Side-chain preferences of a minibinder against a prevent-host-death family protein

The starting design was a 71-residue helical minibinder that lay with its second and third helices against a prevent-host-death family protein from Actinomycetota. All structures and binding effects described here were predicted by computation, not measured.

Target sequence: MTSLHYDSYTEARAHLKDLLDAAARGQTATLRRDTARAVVIDAERLRDFLTTVTPSRAEVVPEDGGWSVFIPGLPVAADGPTFDAAIDEMVDALRDYAEDWQDRLLDAPNHRENWGLVLLISLSDDDELRRWLTGQAL

Starting design: MTAEELAEELSRELDRLARRVSGRAIKAILRQTARDLAEAPLTRDEIEDVLFYFGKQVRRVAEKEEERRRQ

Predicted structure:
């Protein structure tokens, strides 16, 4: 496999299909726009990588006839009357965090570094997030 | 009052509240928000954004706890 690169926006736009096809094959696909560089990456491959390097540190604990879920170091938590309900609420809480992150928190100190987590959330469906939270996903 | 002084005062109040609550989800939200406010200099707009998100999370947890108690 060879890499694919276009040095300008105009070239990349004219060859968008080539960038997408290269990414789908797992080739390196990059472009430059002025001083910025960008990559085109297959979403499933990227998600698999992010899952490997961003393990969930979720704590799921029984409490007062229900369950609480939280991730130390993040202001994200949920609870529910059953284990599965608490995990489902935590998925919703994570999606709310990712949305607020993109809308307003992304440049705030201590939140800026959560870019990879937000990307993982954005690339994952609910079942994938549930498995990520419980440590069942690989 | 500077933004830094405001954030530190808010952080201290959230820590005090966290010590008084027993629910682990609410306690975690309070503690992490207190850390966010204390660990880096924030502008007033950034403090408002952090507190807005904090309020949404507390509301989510409190509403679910209330629903559970009614059942």
């Amino acid at each position: 496999m060879t890499s694919l690169h276009y040095d300008s926006y105009t070239e990349a736009r004219a060859h968008l299909k080539d960038l997408l096809d290269a990414a789908a094959r797992g080739q390196t696909a990059t472009l430059r726009r002025d001083t910025a560089r960008a990559v085109v990456i297959d979403a499933e491959r990227l998600r698999d990588f992010l899952t490997t390097v961003t393990p969930s540190r979720a704590e799921v604990v029984p409490e007062d006839g229900g369950w609480s879920v939280f991730i130390p170091g993040l202001p994200v938590a949920a609870d529910g009357p059953t284990f599965d309900a608490a995990i489902d609420e935590m998925v919703d809480a994570l999606r709310d965090y990712a949305e607020d992150w993109q809308d307003r928190l992304l440049d705030a100190p201590n939140h800026r570094e959560n870019w990879g987590l937000v990307l993982l959330i954005s690339l994952s469906d609910d079942d994938e997030l549930r498995r990520w939270l419980t440590g069942q996903a690989l | 009052m500077t933004a830094e002084e405001l954030a530190e005062e808010l952080s201290r109040e959230l820590d005090r509240l966290a010590r008084r609550v027993s629910g682990r989800a609410i306690k975690a939200i309070l503690r992490q928000t207190a850390r966010d406010l204390a660990e880096a200099p924030l502008t007033r707009d950034e403090i408002e954004d952090v507190l807005f998100y904090f309020g949404k999370q507390v509301r989510r947890v409190a509403e679910k706890e209330e629903e559970r108690r009614r059942q």

Binder helix 2 ran from the target's strands, near Glu63 and Ala77, past the loop around Pro75 to His111. Helix 3 followed a largely acidic helical surface extending from target Glu89 to Leu105. Each step made one substitution in the best design so far, and only substitutions that ranked higher were carried forward.

The first step, Y53V, replaced a helix 3 tyrosine that hydrogen-bonded to the backbone of target Pro75 and lay against Pro75, Tyr97, Asp100 and Leu105. The modelled interface improved greatly, and the substitution was kept. Valine gave up Pro75 but retained the other partners, while binder Gln57 gained a hydrogen bond to the backbone of target Ala93. The smaller side chain probably let the helix settle more favorably.

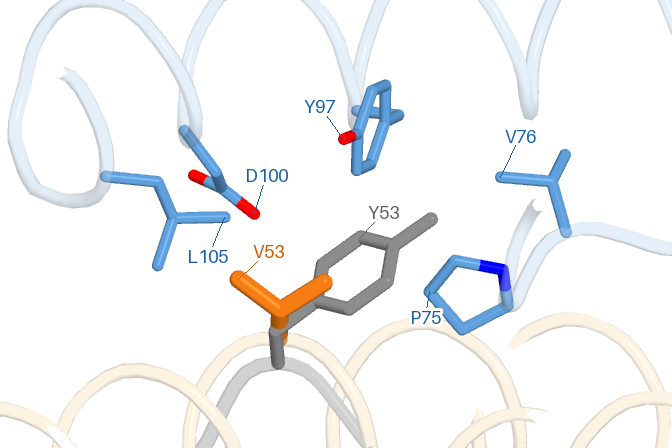
Y53V is shown with the old side chain in gray, the new one in orange, and target Pro75, Tyr97, Asp100 and Leu105 in blue. The close-ups each come from a single predicted structure, whose polar contacts are dashed; only those that persist from model to model count as bonds in the text.

In helix 2, R24L altered an arginine that touched target Val61 and Glu63 and made a backbone hydrogen bond to the latter. This variant ranked higher and became the best design so far. Leucine preserved the same contacts, so they do not explain the gain, although a nonpolar side chain may better suit Val61.

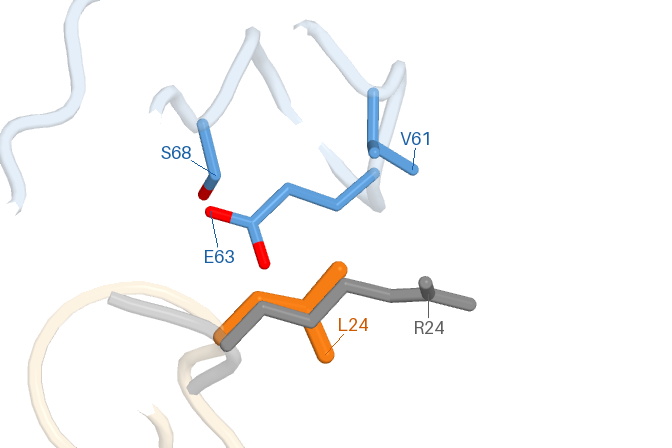
R24L is shown beside target Val61, Glu63 and Ser68.

Further along that helix, Asp36 hydrogen-bonded to target His111 and, through its backbone, to Asn110. With D36N the modelled interface deteriorated, so aspartate stayed. Asparagine held on to Asn110 but lost the bond to His111, which suggests that the histidine preferred a charged acceptor.

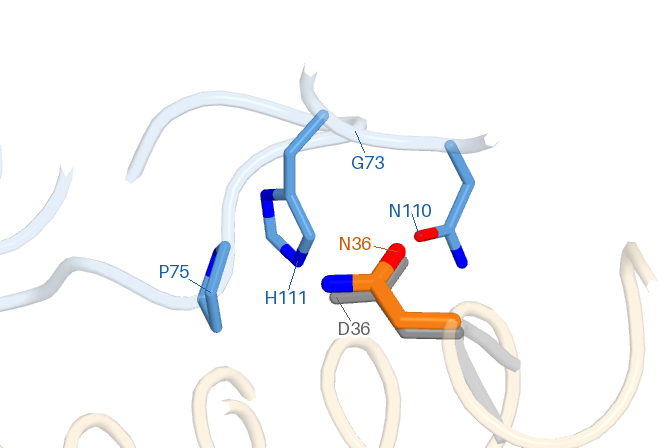
D36N is shown with target Asn110 and His111.

G23N added a side chain to a loop position that only grazed target Glu63. The ranking hardly moved. Asparagine formed a hydrogen bond to target Asp79, perhaps offset by lost contacts between binder Leu24 and target Val61 and between binder Glu65 and Asp79.

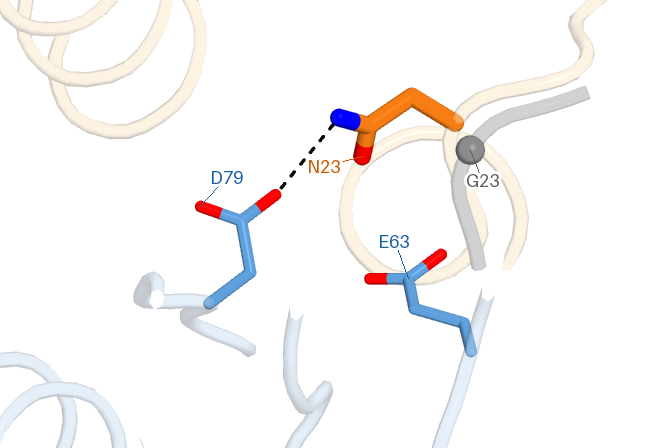
G23N is shown near target Glu63 and Asp79.

Q57D replaced the helix 3 glutamine that rested on target Val76 and bonded to the Ala93 backbone. It ranked far lower. Aspartate lost both interactions and merely brushed target Pro75. Being shorter and unable to donate a hydrogen bond, it probably could not bridge the gap, and its charge may have been unwelcome near the acidic target helix.

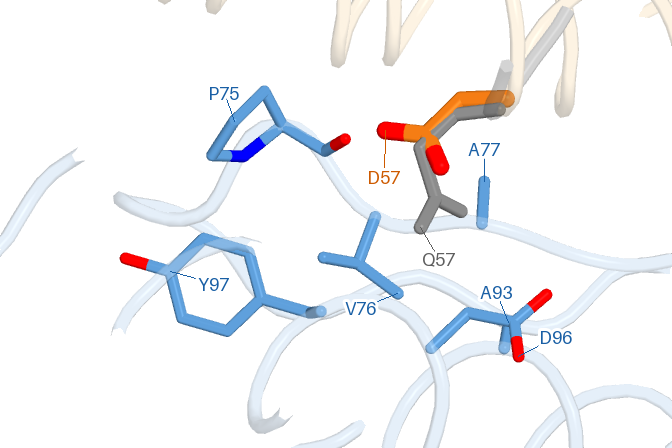
Q57D is shown among target Pro75, Val76, Ala93 and Asp96.

Phe54, also in helix 3, had no steady contact with the target before the substitution F54S. The modelled interface improved, and serine was carried forward. It scarcely reached target Pro75, but binder Ile29 now met Pro75 and Val76, and binder Asp36 leaned against target His111. The benefit was probably indirect, with removal of the ring letting helix 2 fit more closely.

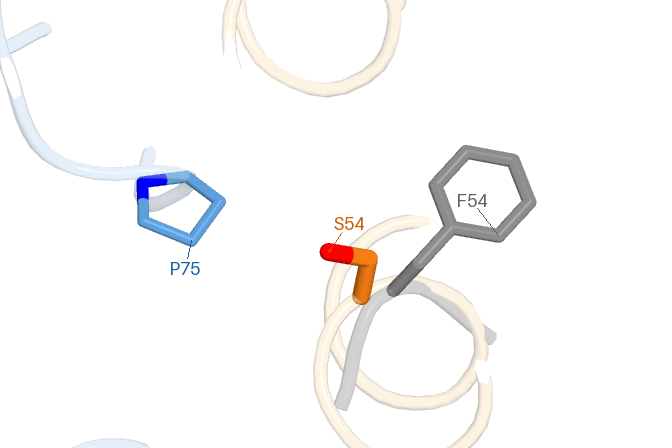
F54S is shown beside target Pro75.

F52Y added a hydroxyl to a helix 3 ring lying against target Arg104. It was expected neither to help nor to hurt. Tyrosine kept that contact, and its hydroxyl apparently found no useful partner.

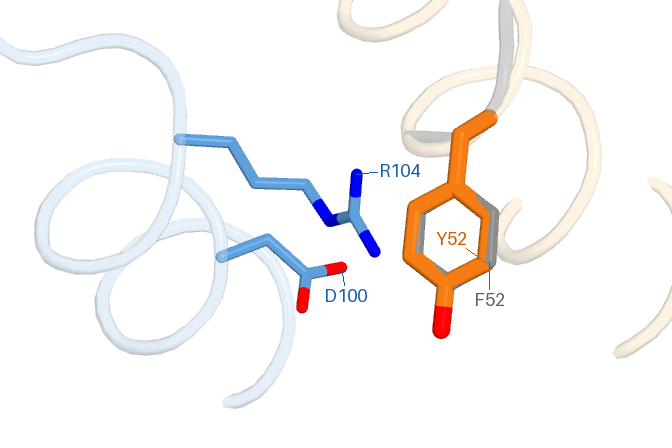
F52Y is shown with target Asp100 and Arg104.

E65K reversed the charge of a helix 3 glutamate close to the similarly charged target Asp79. The design ranked about the same, and glutamate was retained. Lysine did form a salt bridge with Asp79, but ion pairs near an interface's edge may gain little over contact with water.

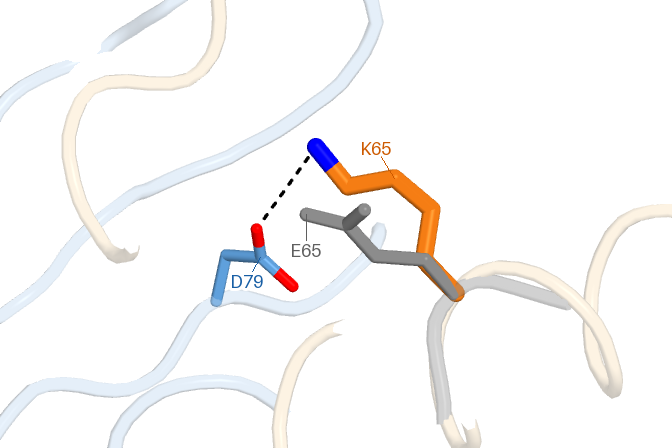
E65K is shown next to target Asp79.

E39D shortened a helix 2 side chain that only skimmed target Asn110. The modelled interface was essentially unchanged. Aspartate remained just as marginal, so length seemed to matter little here.

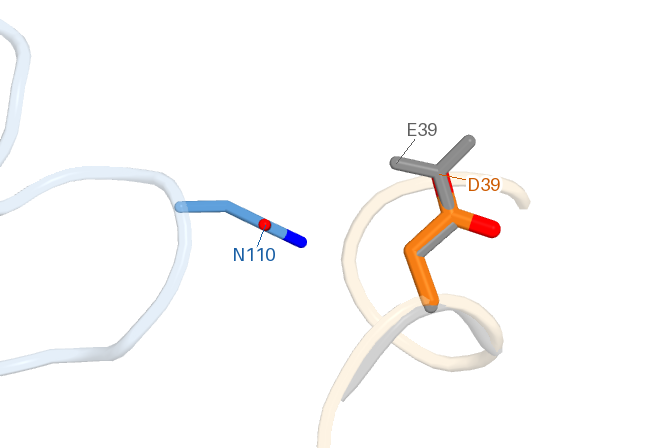
E39D is shown near target Asn110.

Ala25 in helix 2 sat against the target strand bearing Ala77, Ala78 and Asp79. When A25L enlarged it, the modelled interface deteriorated sharply. Leucine touched the same residues, but binder Glu65 and Arg68 lost their packing against target Asp79 and Pro81, respectively. The extra bulk probably wedged the binder away from the strand.

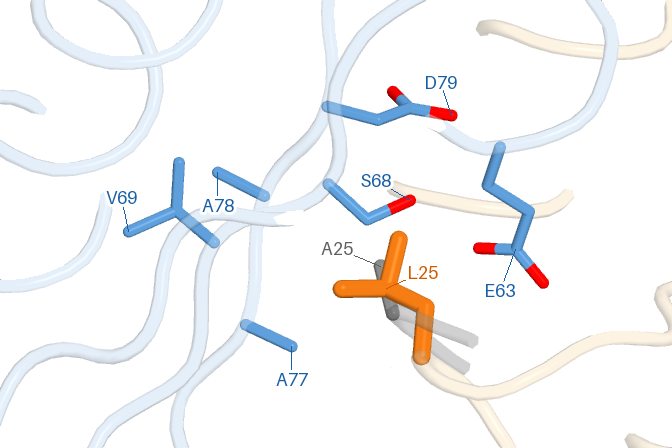
A25L is shown against target Ala77, Ala78 and Asp79.

A40V enlarged a loop alanine in contact with target Pro109. No appreciable change in rank followed. Valine reached target Asn110 as well, suggesting that this site had spare room but offered little reward for filling it.

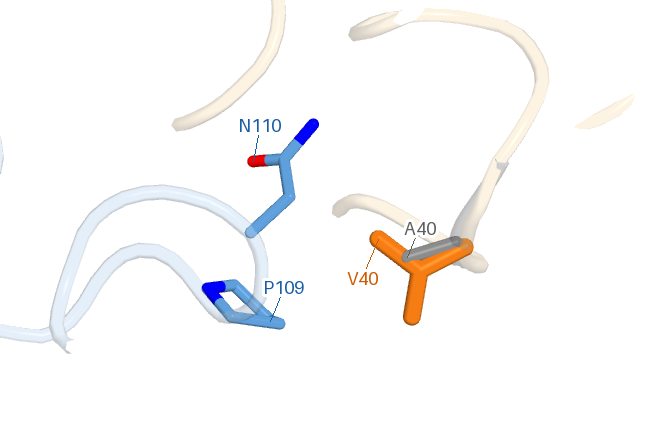
A40V is shown with target Pro109 and Asn110.

A25R put a long, positive side chain in place of the alanine facing target Ala77, Ala78 and Asp79. The variant ranked far lower. Arginine made salt bridges with target Glu63 and Asp79 and a hydrogen bond to Ser68, yet binder Leu24, Glu65 and Arg68 all lost packing contacts. As with leucine, the cost of accommodating bulk appeared to dominate, even with complementary charges.

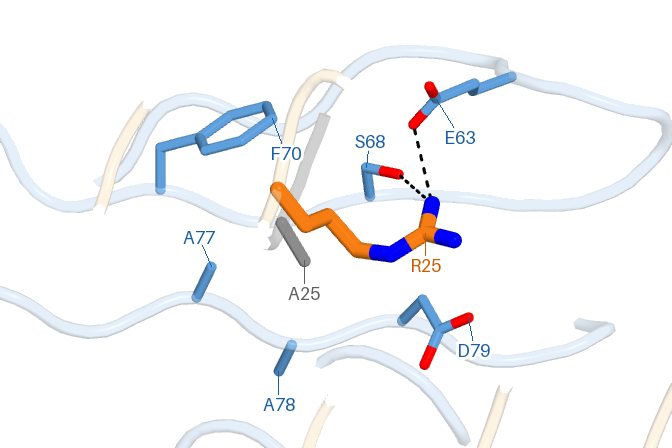
A25R is shown among target Glu63, Ser68, Ala77 and Asp79.

L42F exchanged a loop leucine resting on target Pro109 for an aromatic residue. The predicted effect was neutral. Phenylalanine met the same proline, which seemed to accept either nonpolar partner.

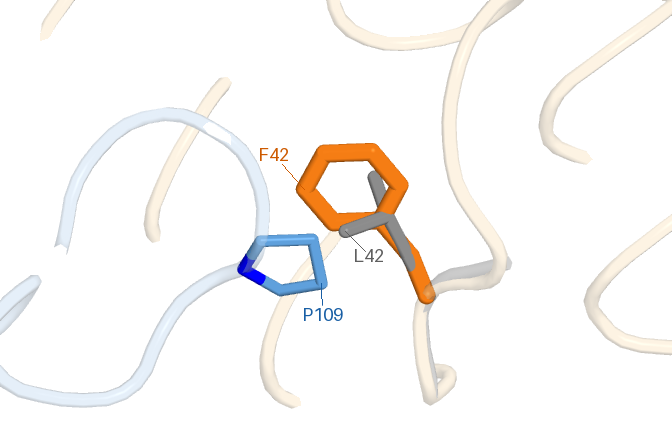
L42F is shown beside target Pro109.

V53W replaced the helix 3 valine nestled against target Tyr97, Asp100 and Leu105. This substitution was expected to hurt severely. Tryptophan regained the hydrogen bond to the Pro75 backbone once made by tyrosine and also reached target Val76 and Asp96, but binder Ile29 lost Pro75 and Val76. Both large aromatics thus ranked well below valine, plausibly because they kept neighboring binder residues from seating.

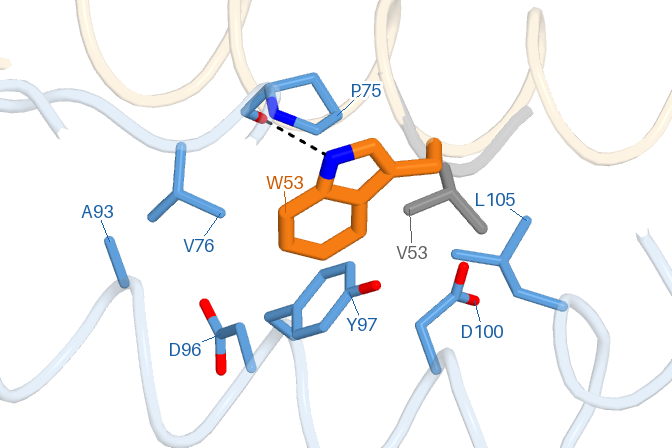
V53W is shown among target Pro75, Val76, Tyr97, Asp100 and Leu105.

E39N removed the charge from the helix 2 glutamate at the fringe of target Asn110. The ranking stayed about level. Asparagine, like aspartate earlier, hardly engaged the target, implying that charge mattered no more than length.

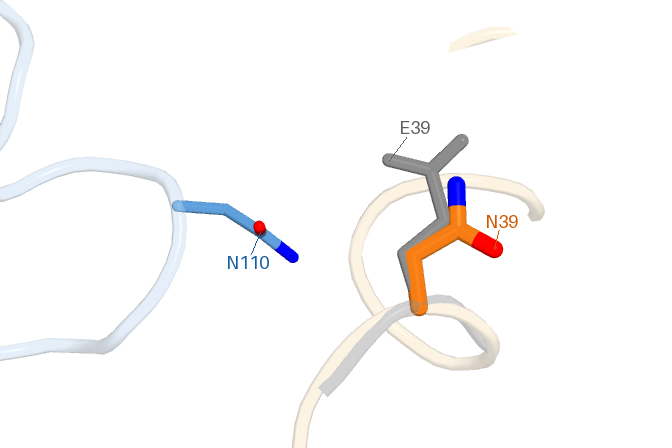
E39N is shown near target Asn110.

In helix 3, E46D shortened a glutamate adjoining target Ala108. The modelled interface neither improved nor deteriorated. Aspartate kept that contact, while binder Asp36 and Ala40 gained contacts with target Asn110 and Asp36 lost its packing against His111. These shifts may have balanced out.

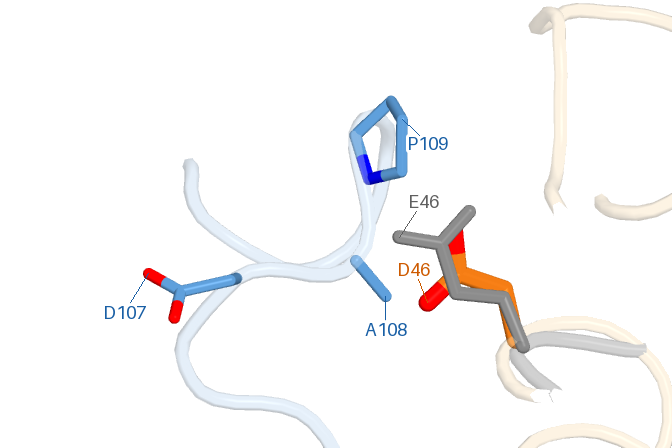
E46D is shown with target Asp107, Ala108 and Pro109.

R60L replaced a helix 3 arginine that formed salt bridges with target Glu89, Asp92 and Asp96, bonded to the Glu89 backbone and touched Ala93. The design ranked lower. Leucine retained only Ala93, and a new salt bridge from binder Lys64 to Glu89 apparently could not make up for the lost polar network.

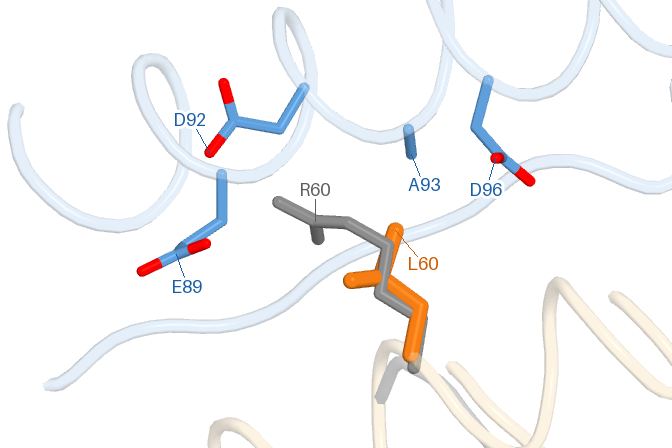
R60L is shown facing target Glu89, Asp92, Ala93 and Asp96.

A25N placed a modest polar side chain where the helix 2 alanine met target Ala77, Ala78 and Asp79. The modelled interface deteriorated. Asparagine hydrogen-bonded to Asp79 but lost contact with both target alanines. The penalty was milder than with leucine or arginine, consistent with a site limited mainly by space.

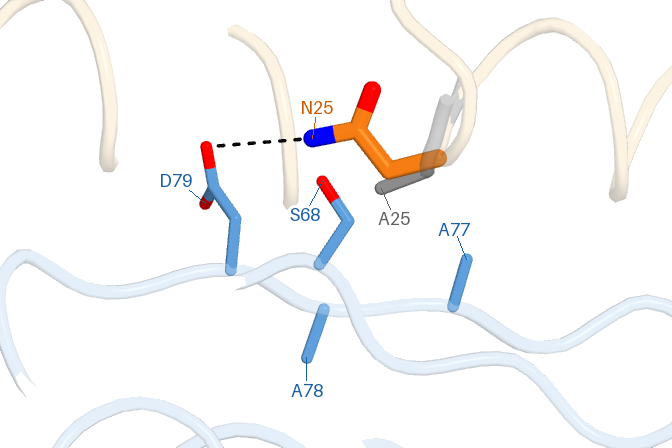
A25N is shown against target Ser68, Ala77, Ala78 and Asp79.

Q57F introduced a ring in place of the helix 3 glutamine that touched target Val76 and bonded to the Ala93 backbone. It was expected to hurt. Phenylalanine contacted target Val76, Ala93, Asp96 and Tyr97, but the hydrogen bond vanished, and binder Ala25, Ile29 and Asp36 also lost interactions. Together with Q57D, this suggested that filling the space only partly replaced glutamine's combination of reach and hydrogen bonding.

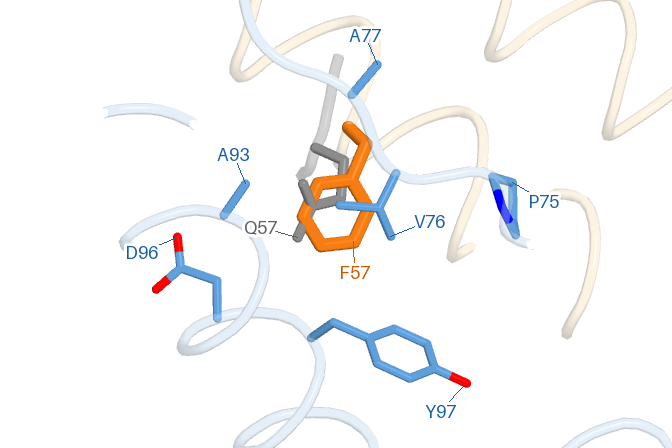
Q57F is shown among target Val76, Ala93, Asp96 and Tyr97.

The best design overall combined R24L, Y53V and F54S. It ranked far higher than the start, and its interface was predicted with confidence.

Final design: MTAEELAEELSRELDRLARRVSGLAIKAILRQTARDLAEAPLTRDEIEDVLFVSGKQVRRVAEKEEERRRQ

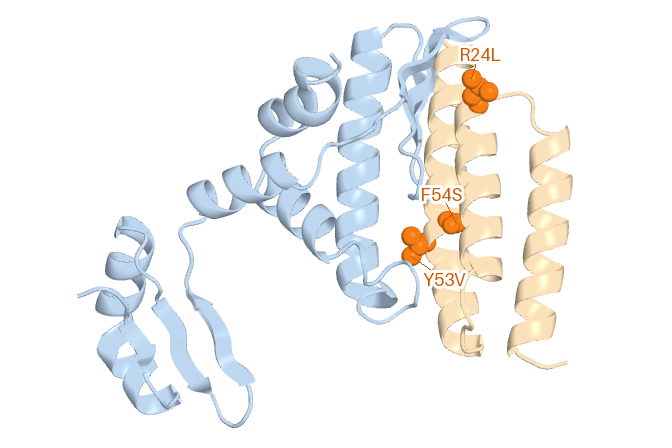
The final complex is shown with the target in pale blue, the binder in pale orange, and the side chains changed by R24L, Y53V and F54S as orange spheres.

Against this target, the predictions favored two closely seated helices. On helix 2, they preferred leucine to arginine at position 24, a small alanine at 25 against the target strand, and aspartate at 36 to bond with target His111. Binder Ala28, Ile29 and Gln32 also lined the interface but were not varied. On helix 3, they favored compact valine at 53, serine over phenylalanine at 54, glutamine at 57 to reach the target backbone, and positively charged arginine at 60 for the acidic patch of Glu89, Asp92 and Asp96. Binder positions 23, 39, 40, 42, 46, 52 and 65 were indifferent to the substitutions tried. The predictions argued against removing the polar interactions at 36, 57 and 60, and against bulk at 25 or 53, even when the larger residue brought new hydrogen bonds or salt bridges.